# Antibody Fv design against an Actinomycetes thioesterase

The target was a thioesterase from Actinomycetes bacterium.

Target sequence: MLGTPRVVALVEEASVAAIAGRLAPHVTSVGMRVQLDHLIPVPVGVTVRAEATLERVEGRRLSFTVSVNNDRGLVAAGKLTRVLVNRERFLEKAQ

Starting Fv, numbered sequentially along each chain: VH: QVQLVESGGGVVQPGRSLRLSCAASGFTFSDHDMHWVRQTPDRGLEWVAIIFQGGLLMFYADSVKGRFTISRDNYKNTLYLQMNSLRAEDTAVYFCARLVSLSRRGPYSSYWGQGTLVTVSS VL: DIQMTQSPSTLSASVGDRVTITCRASQSISYNLAWYQQKPGKAPKLLIYKASNLETGVPSRFSGSGSGTEFTLTISGLQPDDFVTYYCLQNKLPETFGQGTKVEIK

A model of the two together, with the target as the first chain:
Amino acid sequence: MLGTPRVVALVEEASVAAIAGRLAPHVTSVGMRVQLDHLIPVPVGVTVRAEATLERVEGRRLSFTVSVNNDRGLVAAGKLTRVLVNRERFLEKAQ
Amino acid sequence: QVQLVESGGGVVQPGRSLRLSCAASGFTFSDHDMHWVRQTPDRGLEWVAIIFQGGLLMFYADSVKGRFTISRDNYKNTLYLQMNSLRAEDTAVYFCARLVSLSRRGPYSSYWGQGTLVTVSS
Amino acid sequence: DIQMTQSPSTLSASVGDRVTITCRASQSISYNLAWYQQKPGKAPKLLIYKASNLETGVPSRFSGSGSGTEFTLTISGLQPDDFVTYYCLQNKLPETFGQGTKVEIK
């Protein structure tokens, strides 16, 4: 059974990929919120694909719809929010 | 009155660079996403790039990605397009535009400039 | 990039005719489609946004429909000023125009 933390990681990675190379210098994004519905269980080891589509931009807040599919259909779906931050300032606060 | 005025077009050789400017007036420029769109008689309209209102996020058409850079100066109310490694295929009239956008403050109507001609030829 | 296939390339019609222009997307774009009109020597003018919403000041003879991958613009009762070029634009990033449809007088 593919667990929620792994599905969340996949959709987070998809959202980062959707904006990879599209940010101004010194800007990065951080995950803020994920809401997922798990529609069907998937055995461990089964290949799935995550997709993220940018739906809205409100200042520094990016809203995505996300989906996870396998060869037979939709496995999970939901919404994801990322926030644009200054990379150097974010790394300093993480200390 | 919303006005968008492009400048910086001209004739350049392949492989050279050119920078387009678009002066904006009649609206709060910093509240709006801005686009470049180009047009030729034989290929019609082609979307080129968007920069979001804060200047932190940009998307490009595949045909120009890696060669063109969109930017903005919200203090000068000016949109820019830096065009590097120009090719004959980049020959077009370039429009600055405010289009329907993903932002909450997105325009409810489109506004376009008059266009500026870029010719890339040997 | 999402490819848009617009048809027909050229359409011949008479004043008063009803005409339909179609755009097909290479993948689902939901309702994220706009229709533009362009007169010679002018910038494009927005007619329809989000597939079916009529822009302010656009005559009611224009209408849009569709979702997903197939969209239509319908002009009911063509007027002399309507014999110009029309484009669809899909609004998912990166955005993509259709090839255009020139409406010509028969």

Every structure and binding outcome here was predicted, and nothing was measured.

## Round 1: heavy-chain L57V

The calculation neither favored nor disfavored heavy-chain L57V in CDR-H2, so the starting design remained the current lead. Leucine had rested against target Ile19 and Arg22, whereas the shorter valine touched target Val57. Heavy-chain Ser103 also lost its hydrogen bond to that residue's backbone. The new contact may have offset these losses.

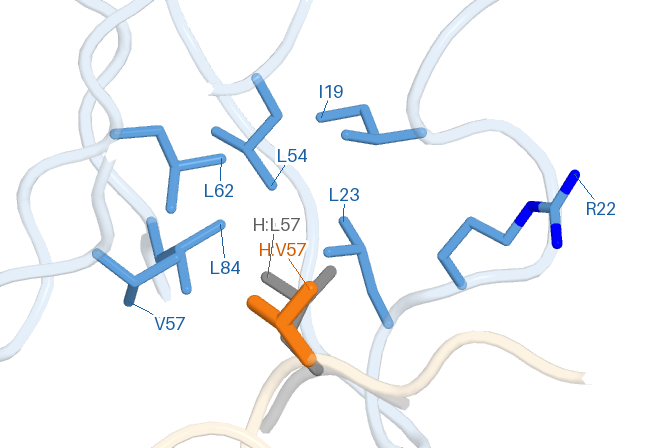
Heavy-chain L57V, with the old side chain in gray, the new one in orange, and target residues including Ile19, Arg22 and Val57 in blue. These views use one predicted model apiece and draw its polar contacts as dashes; some don't hold up in repeat predictions, and the text doesn't count them.

## Round 2: heavy-chain F59L and L102E

Heavy-chain F59L in CDR-H2 and L102E in CDR-H3 were together strongly disfavored. In the current lead, heavy-chain Phe59 lay against target Arg22 and Leu54, while heavy-chain Leu102 met target Leu54 and Glu55 and shared a backbone hydrogen bond with target Val57. The variant could not be placed reliably on the target. Losing the aromatic ring or bringing an acid near target Glu55 could each have contributed.

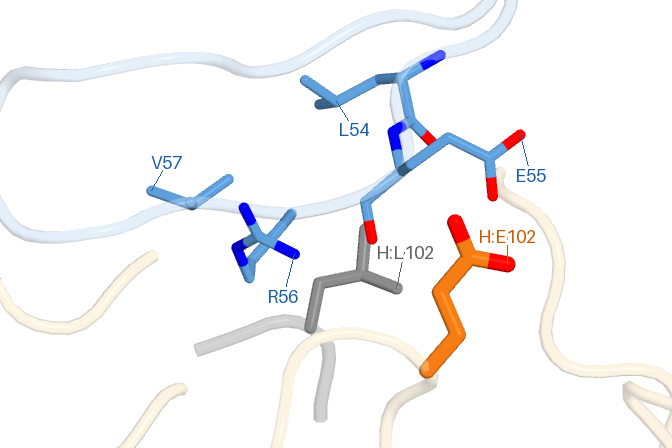
Heavy-chain L102E, with the variant laid onto the earlier design's pose, beside target Leu54, Glu55, Arg56 and Val57.

## Round 3: light-chain L93P

Light-chain L93P in CDR-L3 was favored by the calculation and became the current lead. Neither leucine nor proline touched the target consistently, so the contacts did not explain the gain. Proline restricts backbone motion and may have steadied the loop.

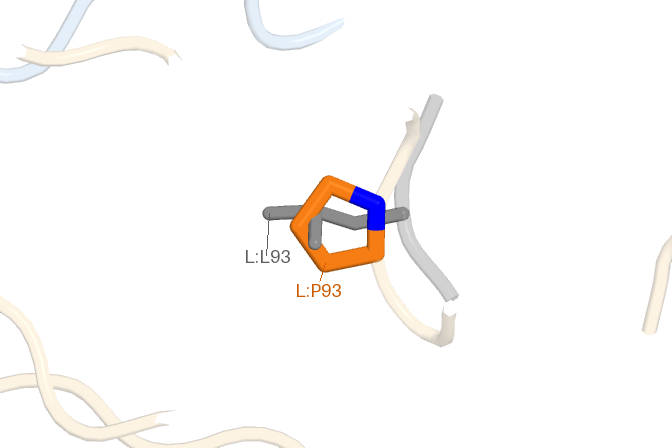
Light-chain L93P, with no target residue near enough to draw.

## Round 4: heavy-chain M58A and light-chain K92N

The calculation disfavored heavy-chain M58A in CDR-H2 combined with light-chain K92N in CDR-L3. Alanine kept the backbone hydrogen bond to target Arg22 but lost methionine's packing against target Ala24. Light-chain Lys92 had grazed target Thr53, and asparagine merely brushed target Thr53, Leu54 and Glu55. Heavy-chain Arg104 also took over from heavy-chain Arg105 as the positive charge near target Arg56. The lost packing was a plausible cost, though neither replacement was tested alone.

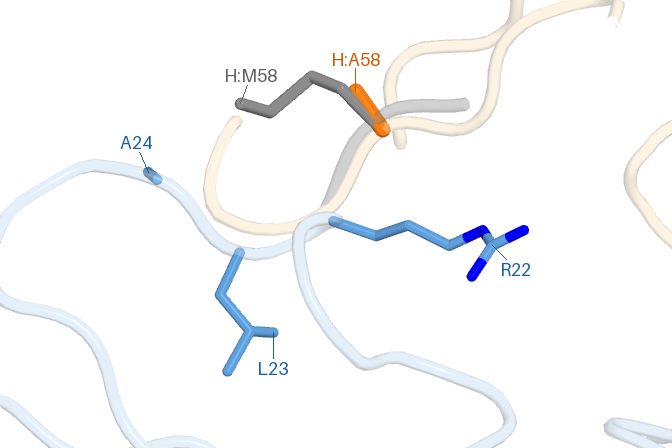
Heavy-chain M58A beside target Arg22, Leu23 and Ala24.

## Round 5: heavy-chain Q53H

Heavy-chain Q53H in CDR-H2 came out level with the current lead and was not kept. Glutamine had only skimmed target Gly59, while histidine packed against target Val57 and Gly59 and hydrogen-bonded to the glycine's backbone. The added contacts brought no predicted advantage, for no evident reason.

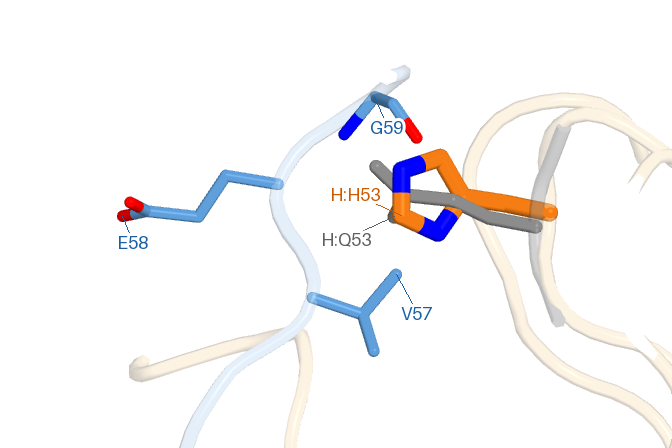
Heavy-chain Q53H beside target Val57, Glu58 and Gly59.

## Round 6: heavy-chain R105M

With heavy-chain R105M in CDR-H3, the calculation showed no preference, and the current lead stood. The arginine had lain against target Arg56, putting like charges together. Methionine removed that pairing but hardly reached the target, so relief from repulsion and loss of packing may have cancelled out.

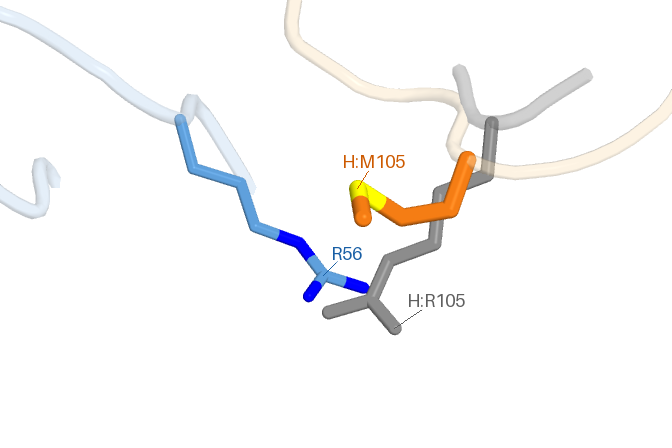
Heavy-chain R105M beside target Arg56.

## Round 7: heavy-chain F59R

Heavy-chain F59R was strongly disfavored by the calculation. Phenylalanine had packed against target Arg22, and with arginine in its place no dependable binding pose emerged. An aromatic ring can lie favorably along an arginine side chain, whereas another positive charge would tend to repel it. This single replacement suggested that the ring was important.

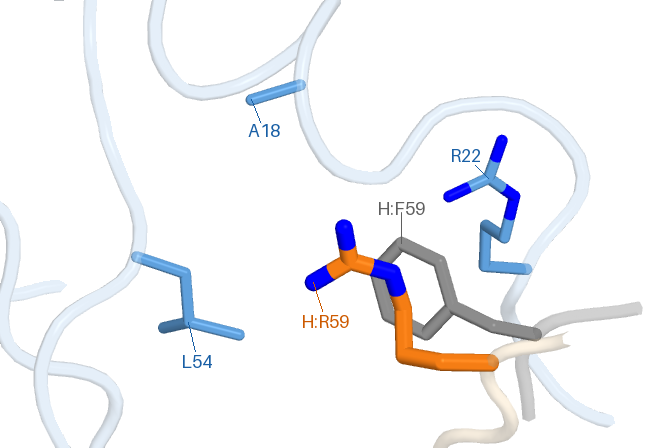
Heavy-chain F59R beside target Ala18, Arg22 and Leu54.

## Round 8: heavy-chain F59D and light-chain K92T

The calculation heavily disfavored heavy-chain F59D paired with light-chain K92T. Aspartate stayed against target Arg22 and formed a salt bridge with it, while threonine lost lysine's faint contact with target Thr53. Heavy-chain Met58 gained packing on target Leu23, and heavy-chain Leu102 lost it on target Glu55.

The two replacements could not be separated. Still, designs with leucine, arginine or aspartate at heavy-chain position 59 all fared far worse, suggesting that a broad aromatic surface mattered more than a complementary charge.

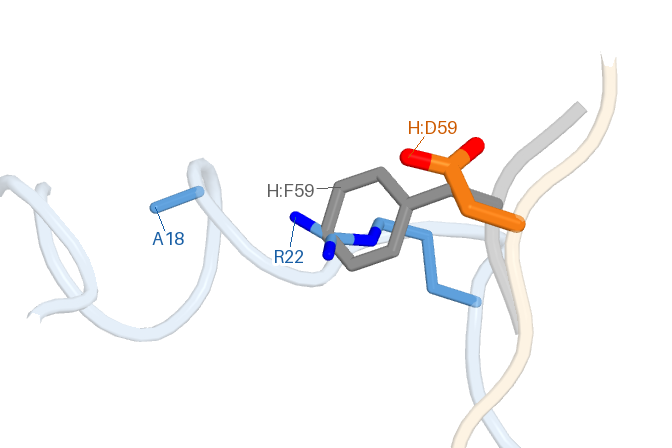
Heavy-chain F59D beside target Ala18 and Arg22.

## Round 9: heavy-chain F52M and S103K

Combining heavy-chain F52M in CDR-H2 with S103K in CDR-H3 gave a strongly disfavored design. Methionine still met target Val57, as phenylalanine had. Lysine lost serine's hydrogen bond to that residue's backbone and only brushed target Arg56, Val57 and Glu58. Heavy-chain Arg104 gained packing on target Arg56 and a backbone hydrogen bond to target Glu58, while heavy-chain Arg105 no longer sat near target Arg56. Either the lost ring or the long, charged lysine may have spoiled the fit around target Val57.

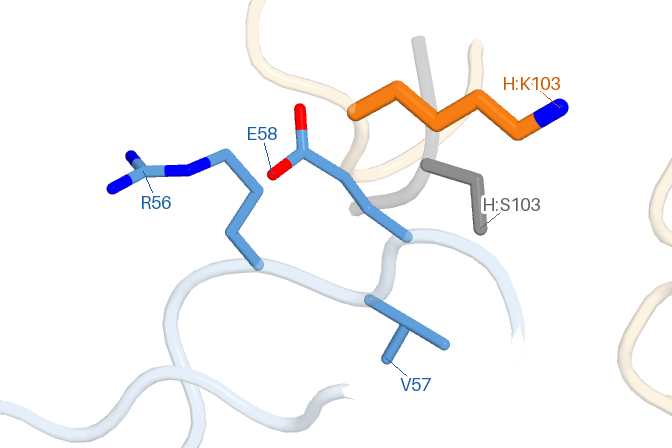
Heavy-chain S103K beside target Arg56, Val57 and Glu58.

## Round 10: heavy-chain L56T

The calculation disfavored heavy-chain L56T in CDR-H2. Leucine had packed against target Val27, Arg60 and Leu84 and shared a backbone hydrogen bond with target Ala24. Threonine kept that bond and the Val27 contact but no longer reached the others. A small polar side chain probably underfilled this largely hydrophobic patch.

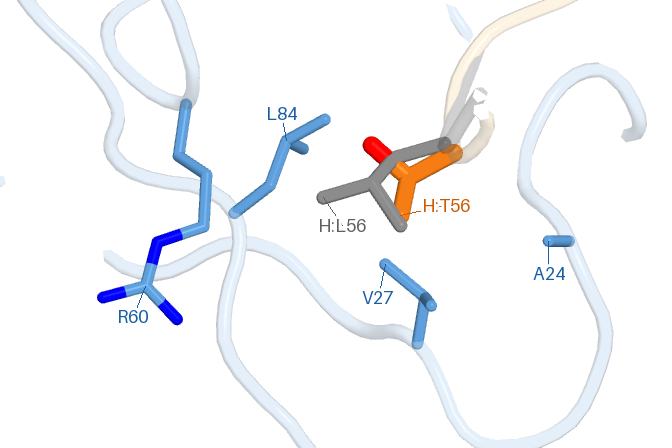
Heavy-chain L56T among target Ala24, Val27, Arg60 and Leu84.

## Round 11: heavy-chain S103Y and R104W

Heavy-chain S103Y and R104W, both in CDR-H3, were jointly disfavored. Tyrosine traded serine's hydrogen bond to the target Val57 backbone for packing along target Glu55, Arg56 and Val57. Arginine had grazed target Arg56, and tryptophan found no lasting contact. Heavy-chain Leu102 meanwhile lost its packing on target Leu54 and Glu55, suggesting that the added bulk had shifted the loop.

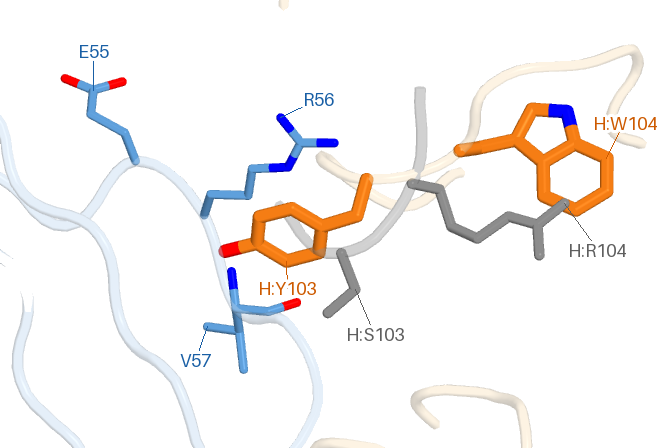
Heavy-chain S103Y and R104W beside target Glu55, Arg56 and Val57.

## Round 12: heavy-chain L56P

Heavy-chain L56P was sharply disfavored by the calculation. Proline preserved the backbone hydrogen bond to target Ala24 and the contacts with target Val27 and Leu84 but, like threonine, missed target Arg60. Heavy-chain Leu102 also came away from target Leu54 and Glu55, and heavy-chain Arg104 displaced heavy-chain Arg105 beside target Arg56. These changes in CDR-H3 suggested that the rigid ring had disturbed the wider fit.

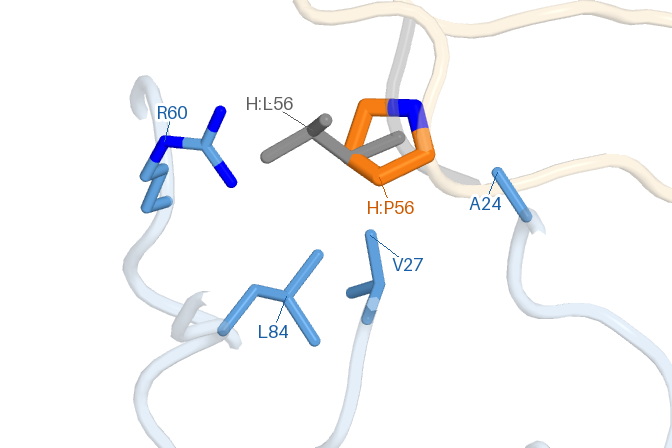
Heavy-chain L56P among target Ala24, Val27, Arg60 and Leu84.

## Round 13: light-chain K92R

The calculation favored light-chain K92R, which joined light-chain L93P in the current lead. Where lysine had only grazed target Thr53, arginine packed against it and formed a salt bridge with target Glu55. Charge was unchanged, so the gain probably came from arginine's reach and broad guanidinium group. The shorter, neutral asparagine and threonine had made no such bridge.

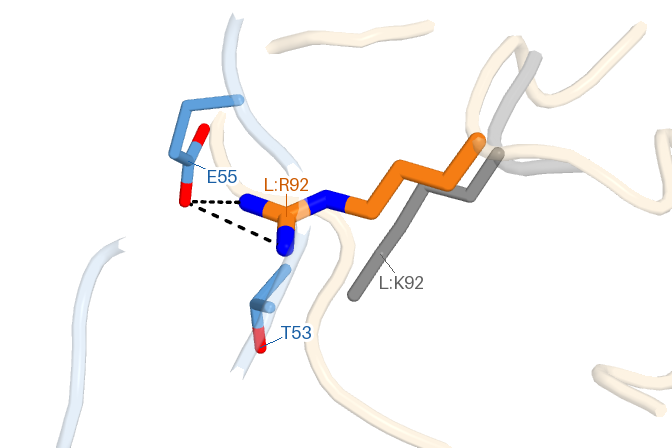
Light-chain K92R beside target Thr53 and Glu55.

## Round 14: heavy-chain L56K

Heavy-chain L56K was disfavored relative to the current lead. Lysine retained the backbone hydrogen bond to target Ala24 and the packing on target Val27 and Leu84. However, it exchanged leucine's packing against target Arg60 for a positive charge close to it. Every replacement here had lost that packing, which pointed to a need for leucine's uncharged bulk.

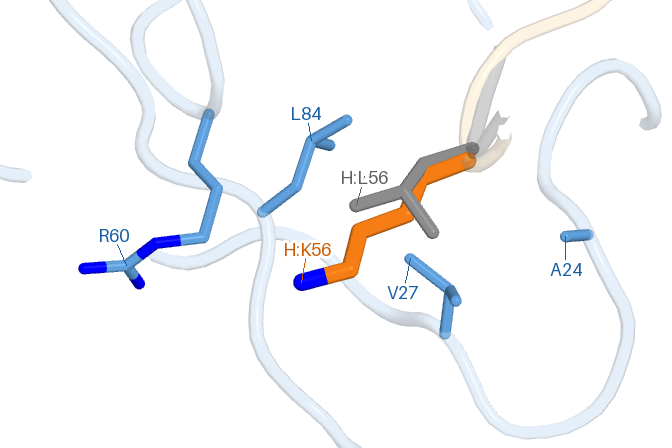
Heavy-chain L56K among target Ala24, Val27, Arg60 and Leu84.

## Round 15: heavy-chain Q53N and G54L

Heavy-chain Q53N and G54L in CDR-H2 were favored as a pair, and both entered the current lead. Asparagine skimmed target Gly59 much as glutamine had. The binder's glycine had made no consistent contact, while leucine settled against target Gly59, whose lack of a side chain leaves its backbone accessible. That packing may have helped, but the gain could not be assigned to either replacement, and histidine's contact with the same residue in round 5 had brought none.

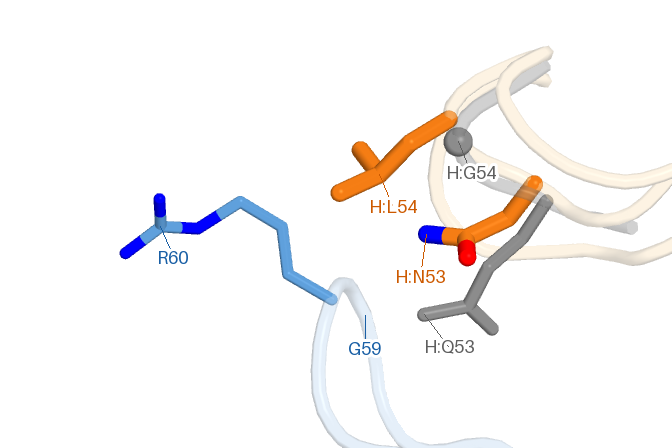
Heavy-chain G54L and Q53N beside target Gly59 and Arg60.

## Round 16: light-chain E55H

Light-chain E55H in CDR-L2 made no appreciable difference to the calculation and was not carried forward. Neither side chain engaged the target steadily, so removing this negative charge probably mattered little to the interface.

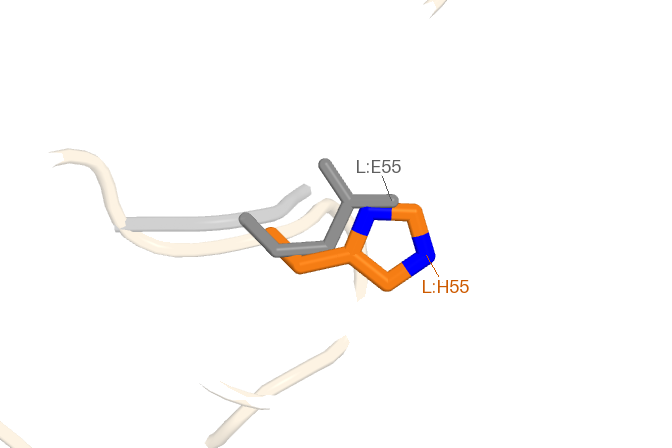
Light-chain E55H, with no target residue close enough to show.

## Round 17: light-chain Y31N

The calculation was indifferent to light-chain Y31N in CDR-L1, leaving the current lead in place. Tyrosine had no persistent target contact to lose, and the smaller asparagine added none.

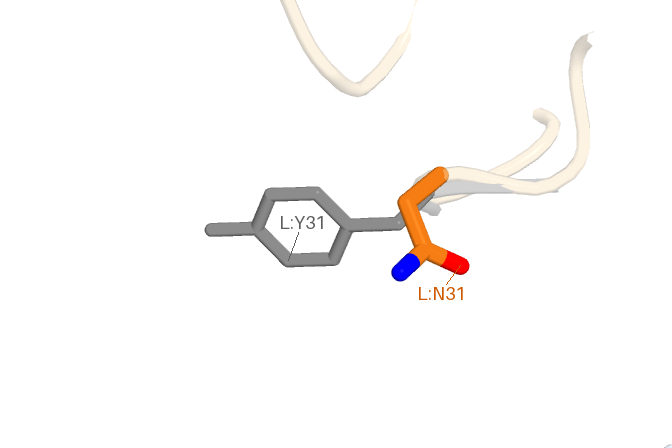
Light-chain Y31N, with no target residue within drawing range.

## Round 18: heavy-chain L102I

Heavy-chain L102I was neither favored nor disfavored, and leucine was retained. It had packed along target Leu54, Glu55 and Arg56, and isoleucine kept all but the Arg56 contact. A hydrophobic side chain of the same size apparently served about equally well.

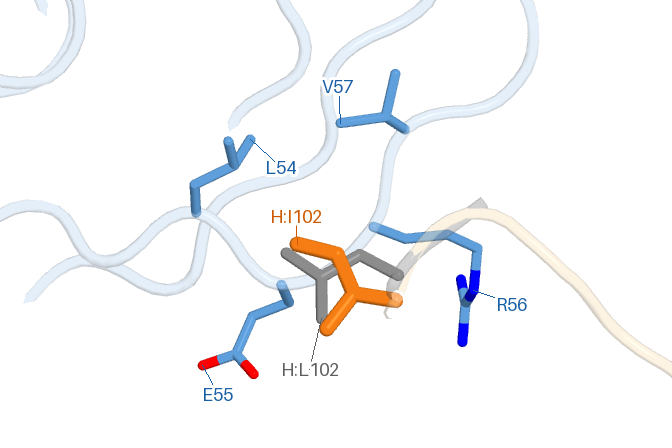
Heavy-chain L102I beside target Leu54, Glu55, Arg56 and Val57.

## The final design and what the target wants

The best design came from round 15 and carried heavy-chain Q53N and G54L with light-chain K92R and L93P. The calculation strongly favored it over the starting design, and its interface was predicted with confidence.

Final Fv: VH: QVQLVESGGGVVQPGRSLRLSCAASGFTFSDHDMHWVRQTPDRGLEWVAIIFNLGLLMFYADSVKGRFTISRDNYKNTLYLQMNSLRAEDTAVYFCARLVSLSRRGPYSSYWGQGTLVTVSS VL: DIQMTQSPSTLSASVGDRVTITCRASQSISYNLAWYQQKPGKAPKLLIYKASNLETGVPSRFSGSGSGTEFTLTISGLQPDDFVTYYCLQNRPPETFGQGTKVEIK

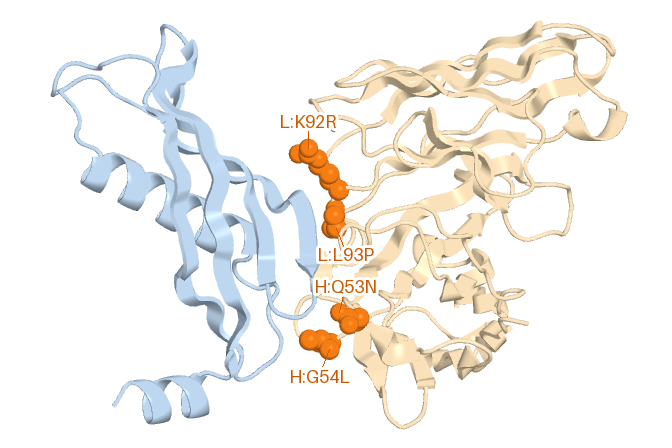
The final complex, with the target in pale blue, the binder in pale orange and the side chains that differ from the start as orange spheres.

CDR-H2 carried much of the modelled interface. The predictions favored keeping aromatic heavy-chain Phe59 against target Arg22 and Leu54, and hydrophobic heavy-chain Leu56 against target Val27, Arg60 and Leu84. Backbone hydrogen bonds joined heavy-chain Leu56 to target Ala24 and heavy-chain Met58 to target Arg22, but the bond alone did not make up for replacing Leu56. Paired replacements gave more tentative support to keeping heavy-chain Phe52 and Met58, and to placing heavy-chain Asn53 and Leu54 by the target's Gly59 loop.

Along the target strand from Thr53 to Val57, the predictions favored light-chain Arg92 reaching target Glu55, with light-chain Pro93 beside it. Leucine or isoleucine suited heavy-chain position 102, and a small residue appeared preferable at 103. Heavy-chain positions 57 and 105 and light-chain positions 31 and 55 tolerated the replacements tried.

The predictions argued against a charge at heavy-chain position 59, even one that formed a salt bridge, and against threonine, proline or lysine at heavy-chain position 56. On evidence from pairs only, they also argued against an acid at heavy-chain position 102 and added bulk at heavy-chain positions 103 and 104.